Client: Which surface of the target does this nanobody cover? The target is a saposin B-type domain-containing protein from Chitinophaga.

Target sequence: MEITFHILLHLKTMDGHENFGKFCMGHDREAAESIFHQLKGNSNVTDQCGLCLEFIEMHDNLPYNIRLMSCTLDQLAENVKIITKETFKRFAV

Starting nanobody: QVQLVESGGALVQPGGSLRLSCAASGFTVSLAYMRWYRQAPGKEREWVAGMEAFTGSTSYEDSVKGRFTISRDDARNTVYLQMNSLKPEDTAVYYCNVLRDDEYWGQGTQVTVSS

Predicted structure:
């Protein structure tokens, strides 16, 4: 059984939300969850959110658990910085 | 409070059609993974069809592909399963299922396909 973590980026369009980005967060639950908990936004997500982040745990390509967050464009920019920096810290020596 | 209420189960002849409904409350269906499962007597509950959160991308178990269609009405916060070309093997209790933060189940609706 393969367990993977992802952060998906969704943008609201006239026909609903469209996926426009995906970060692969690896196989370590604690590391992936730690990064997601650092992100800036609002956990009370409605269908009116313009930008939505989806943290998803996949088991053999099937969704097992999700967490949602909405954010502003400025927060998205900060969140991308956080994801990038935290991901590459694991390879620094 | 999350609630799922299935309806539309009935007795139908082989080759017939039914549409099941899953009325949802306590969450927005477009922001969740919505799924249909079924359980025949003496068998394990099995996945039938699913719809992804946000994009609404659909997937189906091989035995129902081409016959069953999952769809969503965001205005009514309701998910449907259109079942065509029904076979006796489709006889089961059908359950609506949601994945968002946690997993939740409806009470089920009985579908019986018999001549």
């Amino acid at each position: 059984m393969e367990i993977t973590f992802h952060i998906l980026l969704h943008l609201k369009t006239m026909d609903g939300h469209e996926n426009f980005g995906k970060f692969c967060m690896g196989h370590d639950r604690e590391a992936a969850e730690s990064i997601f908990h650092q992100l800036k936004g609002n956990s009370n997500v409605t269908d009116q959110c313009g930008l939505c982040l989806e943290f998803i745990e996949m088991h053999d390509n099937l969704p097992y658990n999700i967490r949602l967050m909405s954010c502003t464009l400025d927060q998205l920019a900060e969140n991308v910085k956080i994801i990038t920096k935290e991901t590459f810290k694991r390879f620094a020596v | 409070q999350v609630q799922l209420v299935e309806s539309g189960g009935a007795l139908v002849q082989p080759g017939g059609s039914l549409r099941l409904s899953c009325a949802a409350s306590g969450f927005t269906v477009s922001l969740a993974y919505m799924r249909w499962y079924r359980q025949a007597p003496g068998k394990e509950r099995e996945w039938v069809a699913g719809m992804e959160a946000f994009t609404g991308s659909t997937s189906y178990e091989d035995s129902v592909k081409g016959r069953f269609t999952i769809s969503r009405d965001d205005a009514r916060n309701t998910v449907y399963l259109q079942m065509n070309s029904l076979k006796p093997e489709d006889t089961a209790v059908y359950y609506c299922n949601v994945l968002r933060d946690d997993e939740y189940w409806g009470q089920g609706t009985q579908v019986t396909v018999s001549s």

Consultant: It covers several strands and a neighbouring loop. Numbering sequentially along each chain, the target's strands present His10, His17, Cys52, Glu54 and the stretch from Pro63 to Leu68, while the loop presents Val45, Thr46 and Asp47. All structures and binding outcomes here come from prediction, not measurement. Each variant is compared with the reference, the best design up to that point.

Client: Do the binder mutations Tyr33→Asp, Leu99→Tyr and Arg100→Glu together help or hurt?

Consultant: They hurt predicted binding badly. In the reference, Tyr33 in CDR1 hydrogen-bonds to the target's Glu54, while in CDR3 Leu99 lies against target residues 63 to 65 and Arg100 against target Leu68. The variant has no reliable pose. Acid near Glu54 may be unfavourable, but the three effects cannot be separated.

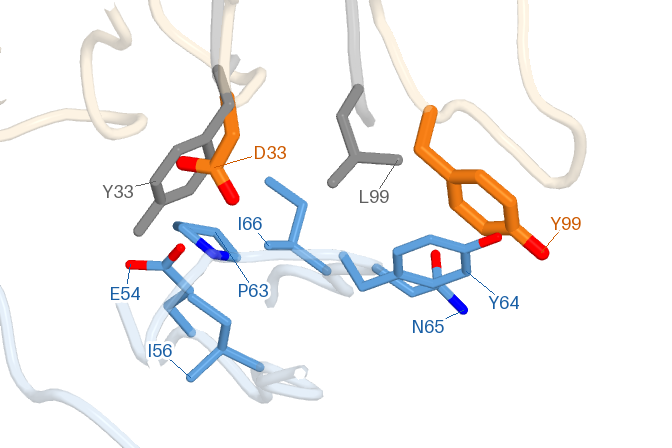
Tyr33→Asp and Leu99→Tyr near target Glu54 and Pro63 to Ile66, with old side chains gray, new ones orange and target residues blue. Only one of the repeated predictions is pictured each time, with dashes for its possible hydrogen bonds; the discussion ignores those that don't recur across predictions.

Client: Would Phe54→Trp in CDR2 be a gain or a loss?

Consultant: A large predicted loss. The binder's Phe54 nestles among the target's His10, His17, Cys52, Glu54 and Leu68. With tryptophan the binder finds no dependable placement, suggesting that the double ring is too bulky there.

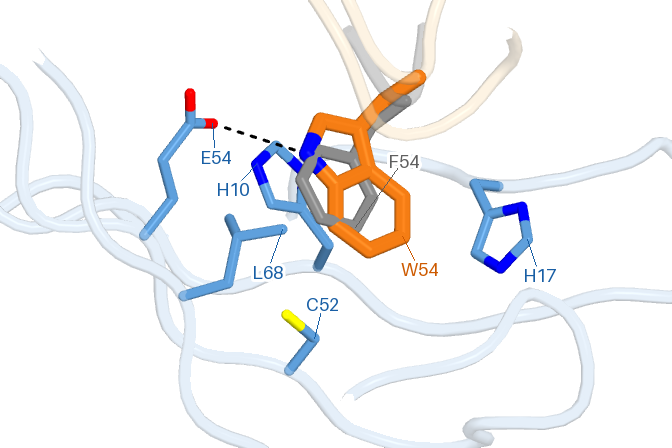
Phe54→Trp among target His10, His17, Cys52, Glu54 and Leu68.

Client: Where does Leu99→Lys stand relative to the reference?

Consultant: About level in the prediction, so Leu99 stays. Lysine keeps the target's Tyr64 and Asn65 but releases Pro63. Binder Tyr33 loses its hydrogen bond to target Glu54, while binder Trp47 reaches target Leu62 and binder Asp101 gains a backbone hydrogen bond to target Asn65. These changes seem to cancel.

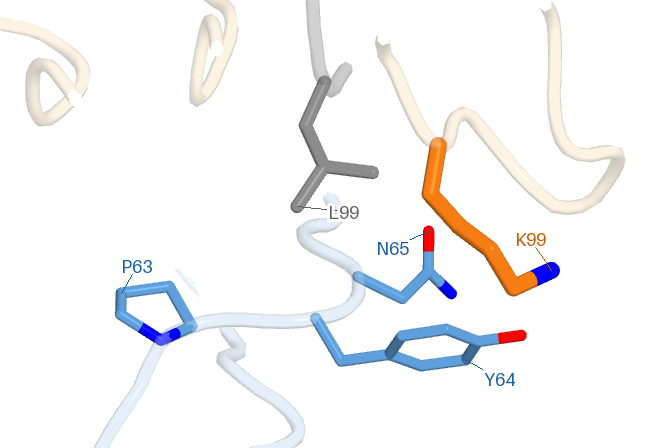
Leu99→Lys beside target Pro63, Tyr64 and Asn65.

Client: After Leu99→Ala, does binding go down?

Consultant: No, predicted binding goes up, and this becomes the reference. Alanine touches only the target's Asn65, and binder Tyr33 again lets go of target Glu54. However, the binder's Arg35 adds a hydrogen bond to the target's Tyr64 backbone, Arg100 makes a backbone hydrogen bond to Asn65, and Trp47 meets Leu62. A small side chain probably lets the binder settle closer to this strand.

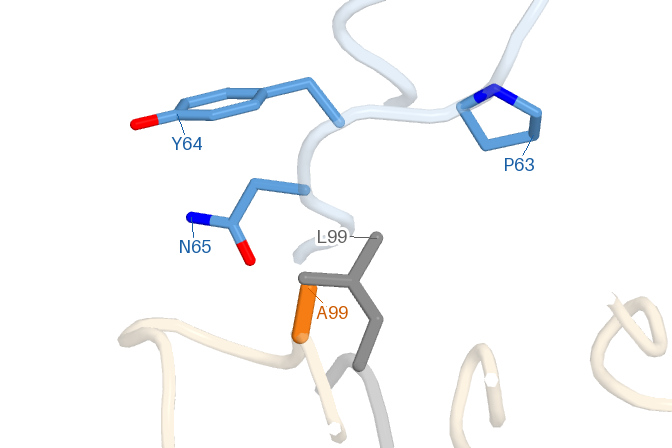
Leu99→Ala beside target Pro63, Tyr64 and Asn65.

Client: What is the expected effect of Tyr33→Asp with Asp102→Glu?

Consultant: They are expected to diminish binding. Like tyrosine, Asp33 touches the target's Pro63, but it puts a negative charge near the target's Glu54. In CDR3, Glu102 loses the aspartate's faint contact with target Asn65. Repulsion is a plausible cause, though neither mutation is isolated.

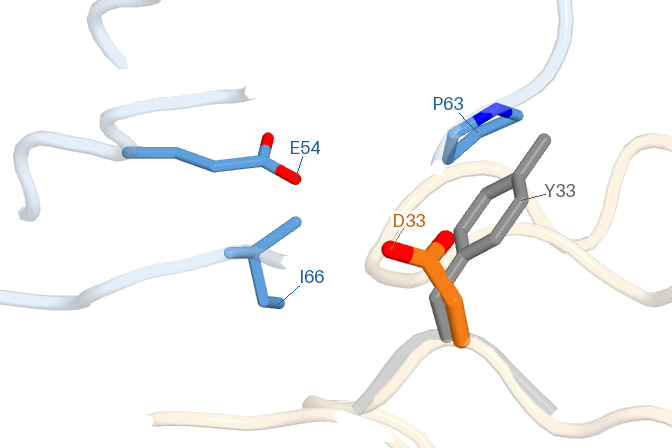
Tyr33→Asp near target Glu54, Pro63 and Ile66.

Client: Do Leu31→Asn and Arg35→Ser render the binder less effective?

Consultant: Yes, far less effective in the model. Leu31 in CDR1 rests on the target's Val45, Thr46 and Asp47, and Arg35 hydrogen-bonds to the target backbone at Pro63 and Tyr64. No convincing pose remains. Asparagine offers less nonpolar surface and serine less reach, and either could matter.

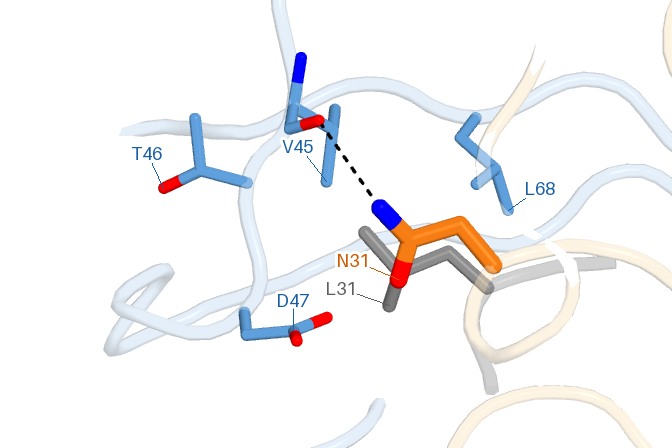
Leu31→Asn near target Val45, Thr46, Asp47 and Leu68.

Client: Does Ala99→Ile with Glu103→Phe help or hurt?

Consultant: It hurts predicted binding. Ile99 trades the target's Asn65 for Pro63 and Tyr64, and Phe103 leans on Tyr64, which glutamate only grazed. Binder Tyr33 regains target Glu54, but the contacts that arrived with Ala99 disappear. The added bulk may push the binder back toward its starting arrangement.

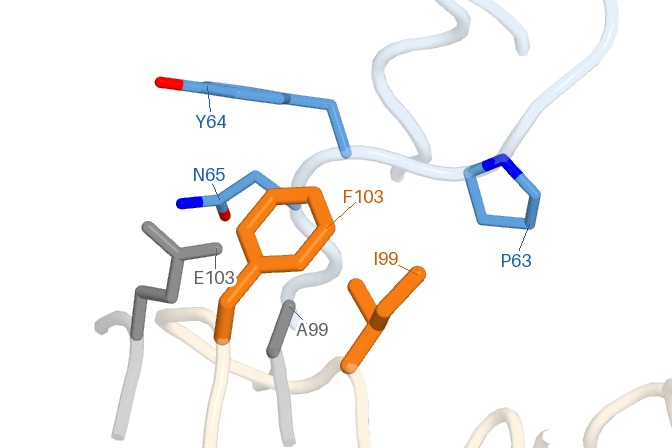
Ala99→Ile and Glu103→Phe beside target Pro63, Tyr64 and Asn65.

Client: Would Leu31→His, Tyr33→Arg and Asp101→Arg be a gain or a loss?

Consultant: A heavy predicted loss. These binder positions normally meet the target's loop, its Pro63 and, through backbone hydrogen bonds, its Asn65 and Ile66. The variant cannot be placed with confidence, so which mutation matters most is unclear.

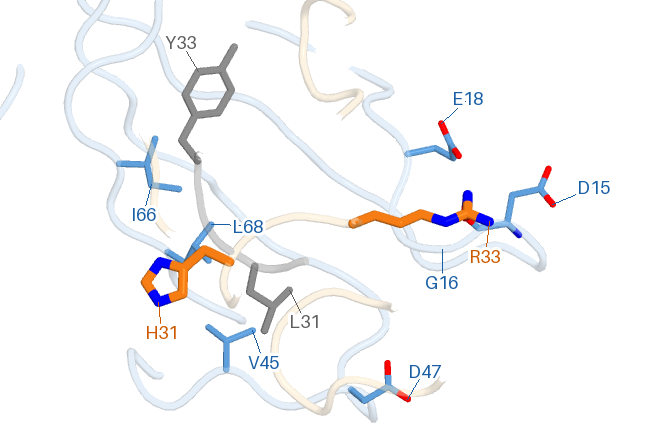
Leu31→His and Tyr33→Arg near target Val45, Asp47, Ile66 and Leu68.

Client: Where does Ser30→Val with Phe54→Leu stand?

Consultant: Ahead in the prediction, and both carry forward. Binder position 30 has no stable contact before or after. Leu54 keeps the target's His10, His17 and Cys52 but gives up Glu54 and Leu68, and binder Leu31 now reaches that Leu68. A smaller hydrophobic side chain may fit better, although Val30 could contribute indirectly.

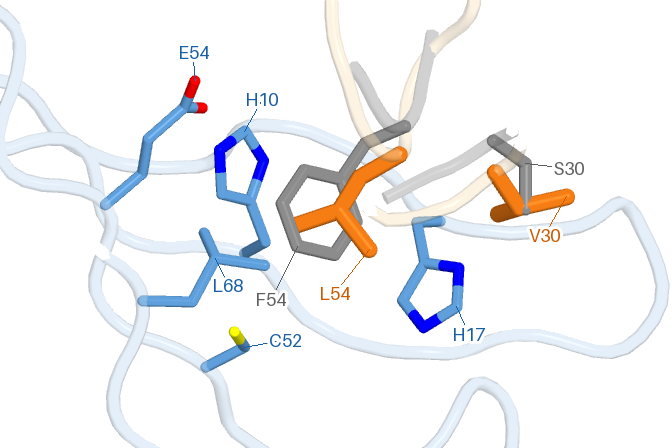
Phe54→Leu and Ser30→Val, with target His10, His17, Cys52, Glu54 and Leu68.

Client: After Arg35→Tyr and Leu54→Glu, does binding go down?

Consultant: Yes, predicted binding falls sharply, and no trustworthy pose emerges. The pair removes the arginine that bonds to the target's backbone and puts a charge where leucine lay against the target's His10, His17 and Cys52. Burying that charge could be costly, as could the tyrosine's bulk.

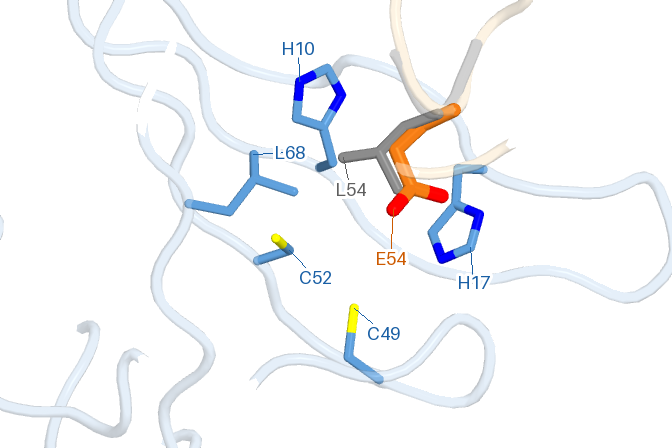
Leu54→Glu, overlaid on the earlier design's pose, near target His10, His17, Cys52 and Leu68.

Client: What should I expect from Leu31→Gln with Ala53→Gly?

Consultant: Much weaker predicted binding. Leu31 spans the target's loop and Leu68, while Ala53 in CDR2 just brushes the target's Glu54 and Ile66. The variant's placement is uncertain. Glutamine may be too polar for that patch, or glycine may loosen CDR2.

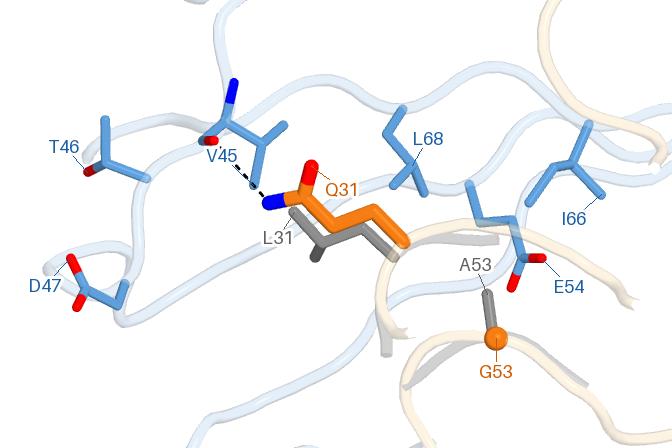
Leu31→Gln and Ala53→Gly near target Val45, Asp47, Glu54, Ile66 and Leu68.

Client: Do Ala53→Ser and Leu54→Tyr make the binder less effective?

Consultant: Yes, much less, by prediction. Ser53 turns a faint touch into a hydrogen bond with the target's Glu54, and Tyr54 keeps leucine's partners while adding target Leu68. Those contacts do not explain the drop. Partly burying new hydroxyl groups might cost more than it returns.

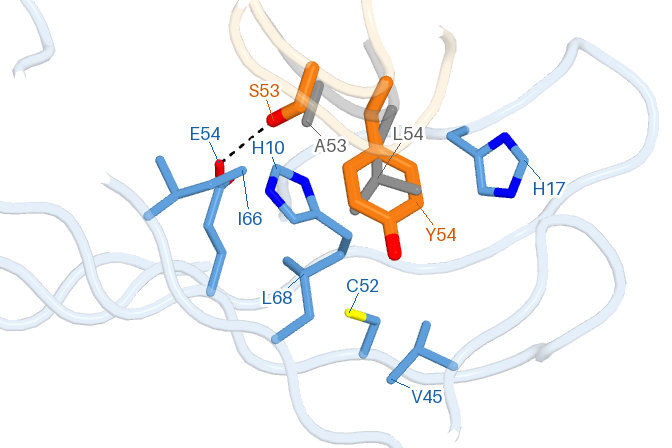
Leu54→Tyr and Ala53→Ser near target His10, His17, Cys52, Glu54 and Leu68.

Client: Does Leu31→Met with Arg100→Ile help or hurt?

Consultant: It hurts greatly in the model, leaving no credible pose. In the reference both residues touch the target's Leu68, and Arg100 also lies on Ile66 and makes a backbone hydrogen bond to Asn65. Both replacements are hydrophobic, so shape or the lost charge may matter.

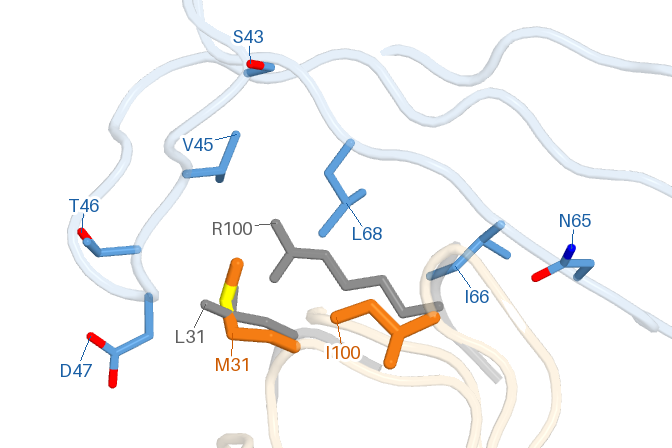
Leu31→Met and Arg100→Ile near target Val45, Asp47, Asn65, Ile66 and Leu68.

Client: Would Ala53→Ile with Thr55→Ser be a gain or a loss?

Consultant: A predicted loss. Ile53 reaches the target's Leu68, while Ser55 skims only His17, where threonine also skimmed His10 and Asn19. Binder Tyr33 returns to target Glu54, and the contacts gained with Ala99 vanish. Once more, that arrangement accompanies a poorer result.

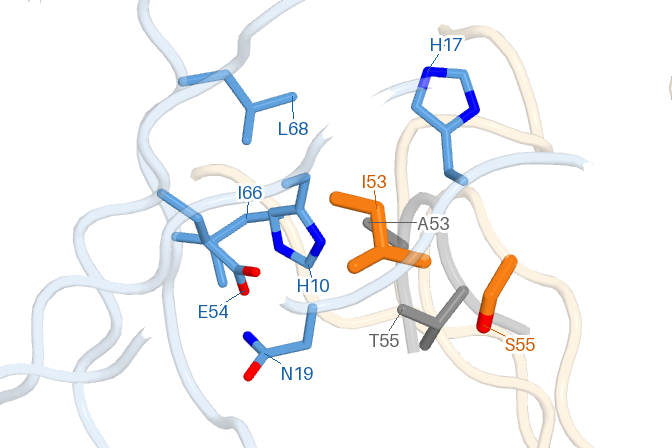
Ala53→Ile and Thr55→Ser near target His10, His17, Asn19, Glu54 and Leu68.

Client: How does Leu31→Trp with Ala99→Phe compare with the reference?

Consultant: It is predicted to fall far behind. Large rings replace the leucine on the target's loop and the alanine on its Asn65, and no reliable complex results. Crowding at either site is plausible.

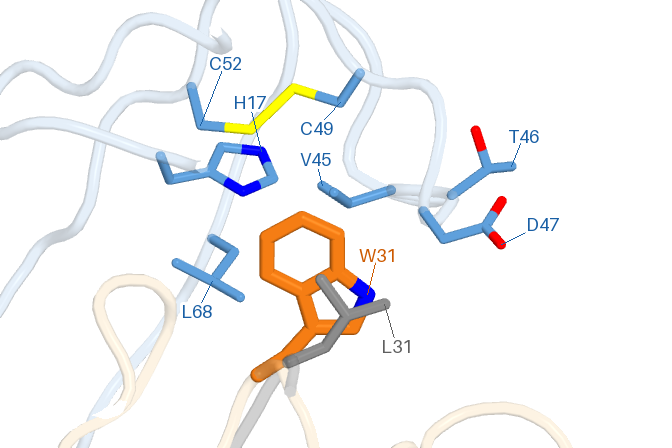
Leu31→Trp near target Val45, Thr46, Asp47 and Leu68.

Client: After Tyr33→Phe and Leu54→Trp, does binding go down?

Consultant: Yes, steeply in the prediction, with no settled pose. Tyr33 rests on the target's Pro63 and Ile66, and Leu54 on its histidines and Cys52. Tryptophan at binder position 54 is the likelier cause, given its earlier effect alone, so this says little about Phe33.

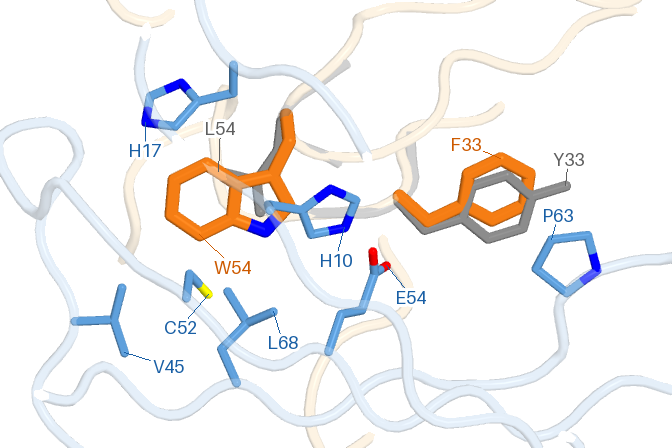
Leu54→Trp and Tyr33→Phe near target His10, His17, Cys52, Glu54 and Pro63.

Client: What is the expected effect of Arg35→Gly with Asp102→Gly?

Consultant: They are expected to enhance binding, and this becomes the reference. Gly35 gives up arginine's hydrogen bonds, but Gly102 turns a faint contact with the target's Asn65 into a backbone hydrogen bond. Binder Glu103 settles on target Tyr64, while Arg100 loses its bond to target Asn65 and Tyr33 leaves target Ile66. Glycine's flexibility may help CDR3 follow the strand.

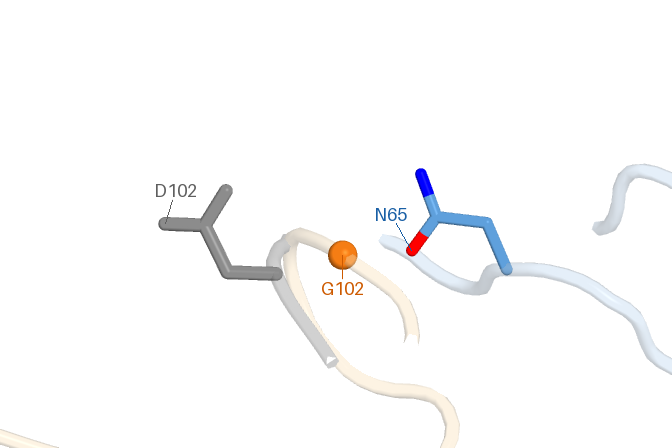
Asp102→Gly beside target Asn65.

Client: Does the reversal Gly102→Asp make the binder less effective?

Consultant: Yes, less effective in the prediction, so Gly102 stays. Aspartate keeps the backbone hydrogen bond to the target's Asn65, so that bond cannot explain the difference. This single mutation shows that glycine itself is favored here, perhaps for its backbone freedom or lack of charge.

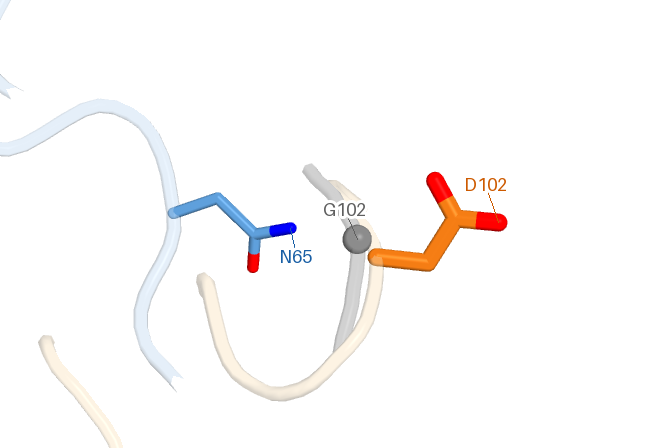
Gly102→Asp beside target Asn65.

Client: Do Thr28→Arg, Tyr33→Ile and Gly35→Arg help or hurt?

Consultant: They help predicted binding, and all are kept. In CDR1, Arg28 forms a salt bridge with the target's Asp47, where threonine had no lasting contact. Ile33 covers target Pro63 through Ile66, where tyrosine touched only Pro63, and Arg35 restores its hydrogen bonds to the target's backbone. Binder Glu52 also meets target Pro63, though Ala99 and Glu103 lose their packing. Any of the three could drive the gain.

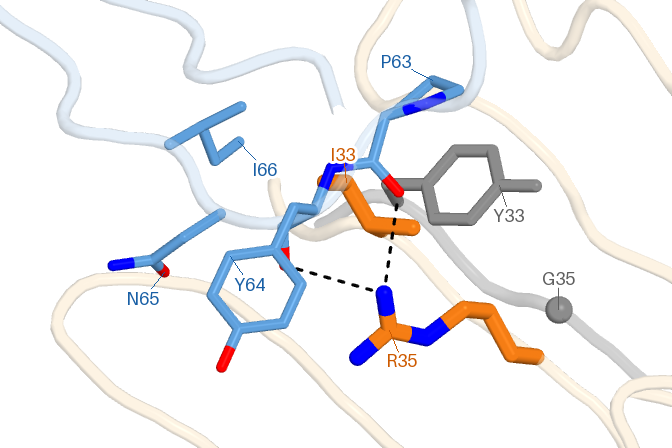
Tyr33→Ile and Gly35→Arg beside target Pro63, Tyr64, Asn65 and Ile66.

Client: Which design is best overall?

Consultant: That last variant, which has a confidently modelled interface and is predicted to bind far better than the start. It carries Thr28→Arg, Ser30→Val, Tyr33→Ile, Phe54→Leu, Leu99→Ala and Asp102→Gly, with the original Arg35 back in place.

Final sequence: QVQLVESGGALVQPGGSLRLSCAASGFRVVLAIMRWYRQAPGKEREWVAGMEALTGSTSYEDSVKGRFTISRDDARNTVYLQMNSLKPEDTAVYYCNVARDGEYWGQGTQVTVSS

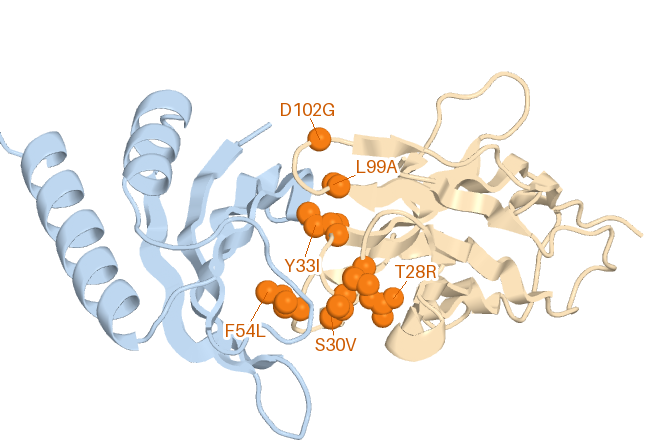
The final complex, with the target pale blue, the binder pale orange and side chains that differ from the start as orange spheres.

Client: What does this target want from a binder?

Consultant: The predictions favor a close fit along the target's Pro63 to Ile66. Binder residues 101 and 102 supply backbone hydrogen bonds, with small Ala99 and flexible Gly102 each supported by a single mutation. Hydrophobic Ile33 covers the strand, Arg100 lies on target Ile66 and Leu68, and Arg35 reaches the target's backbone, although one improved design does without it.

Elsewhere they favor medium-sized hydrophobic side chains: binder Leu54 against the target's His10, His17 and Cys52, and binder Leu31 between the target's loop and Leu68. Every variant replacing Leu31 fares far worse, though always with other mutations present. A positive charge at binder position 28 appears to suit target Asp47.

The clearest thing to avoid is tryptophan at binder position 54. Combined mutations also argue against polar residues there, acid at 33, large rings at 99 and replacing Ala53. A hydrogen bond to the target's Glu54 does not seem worth pursuing, since the designs with the best predicted binding do without one.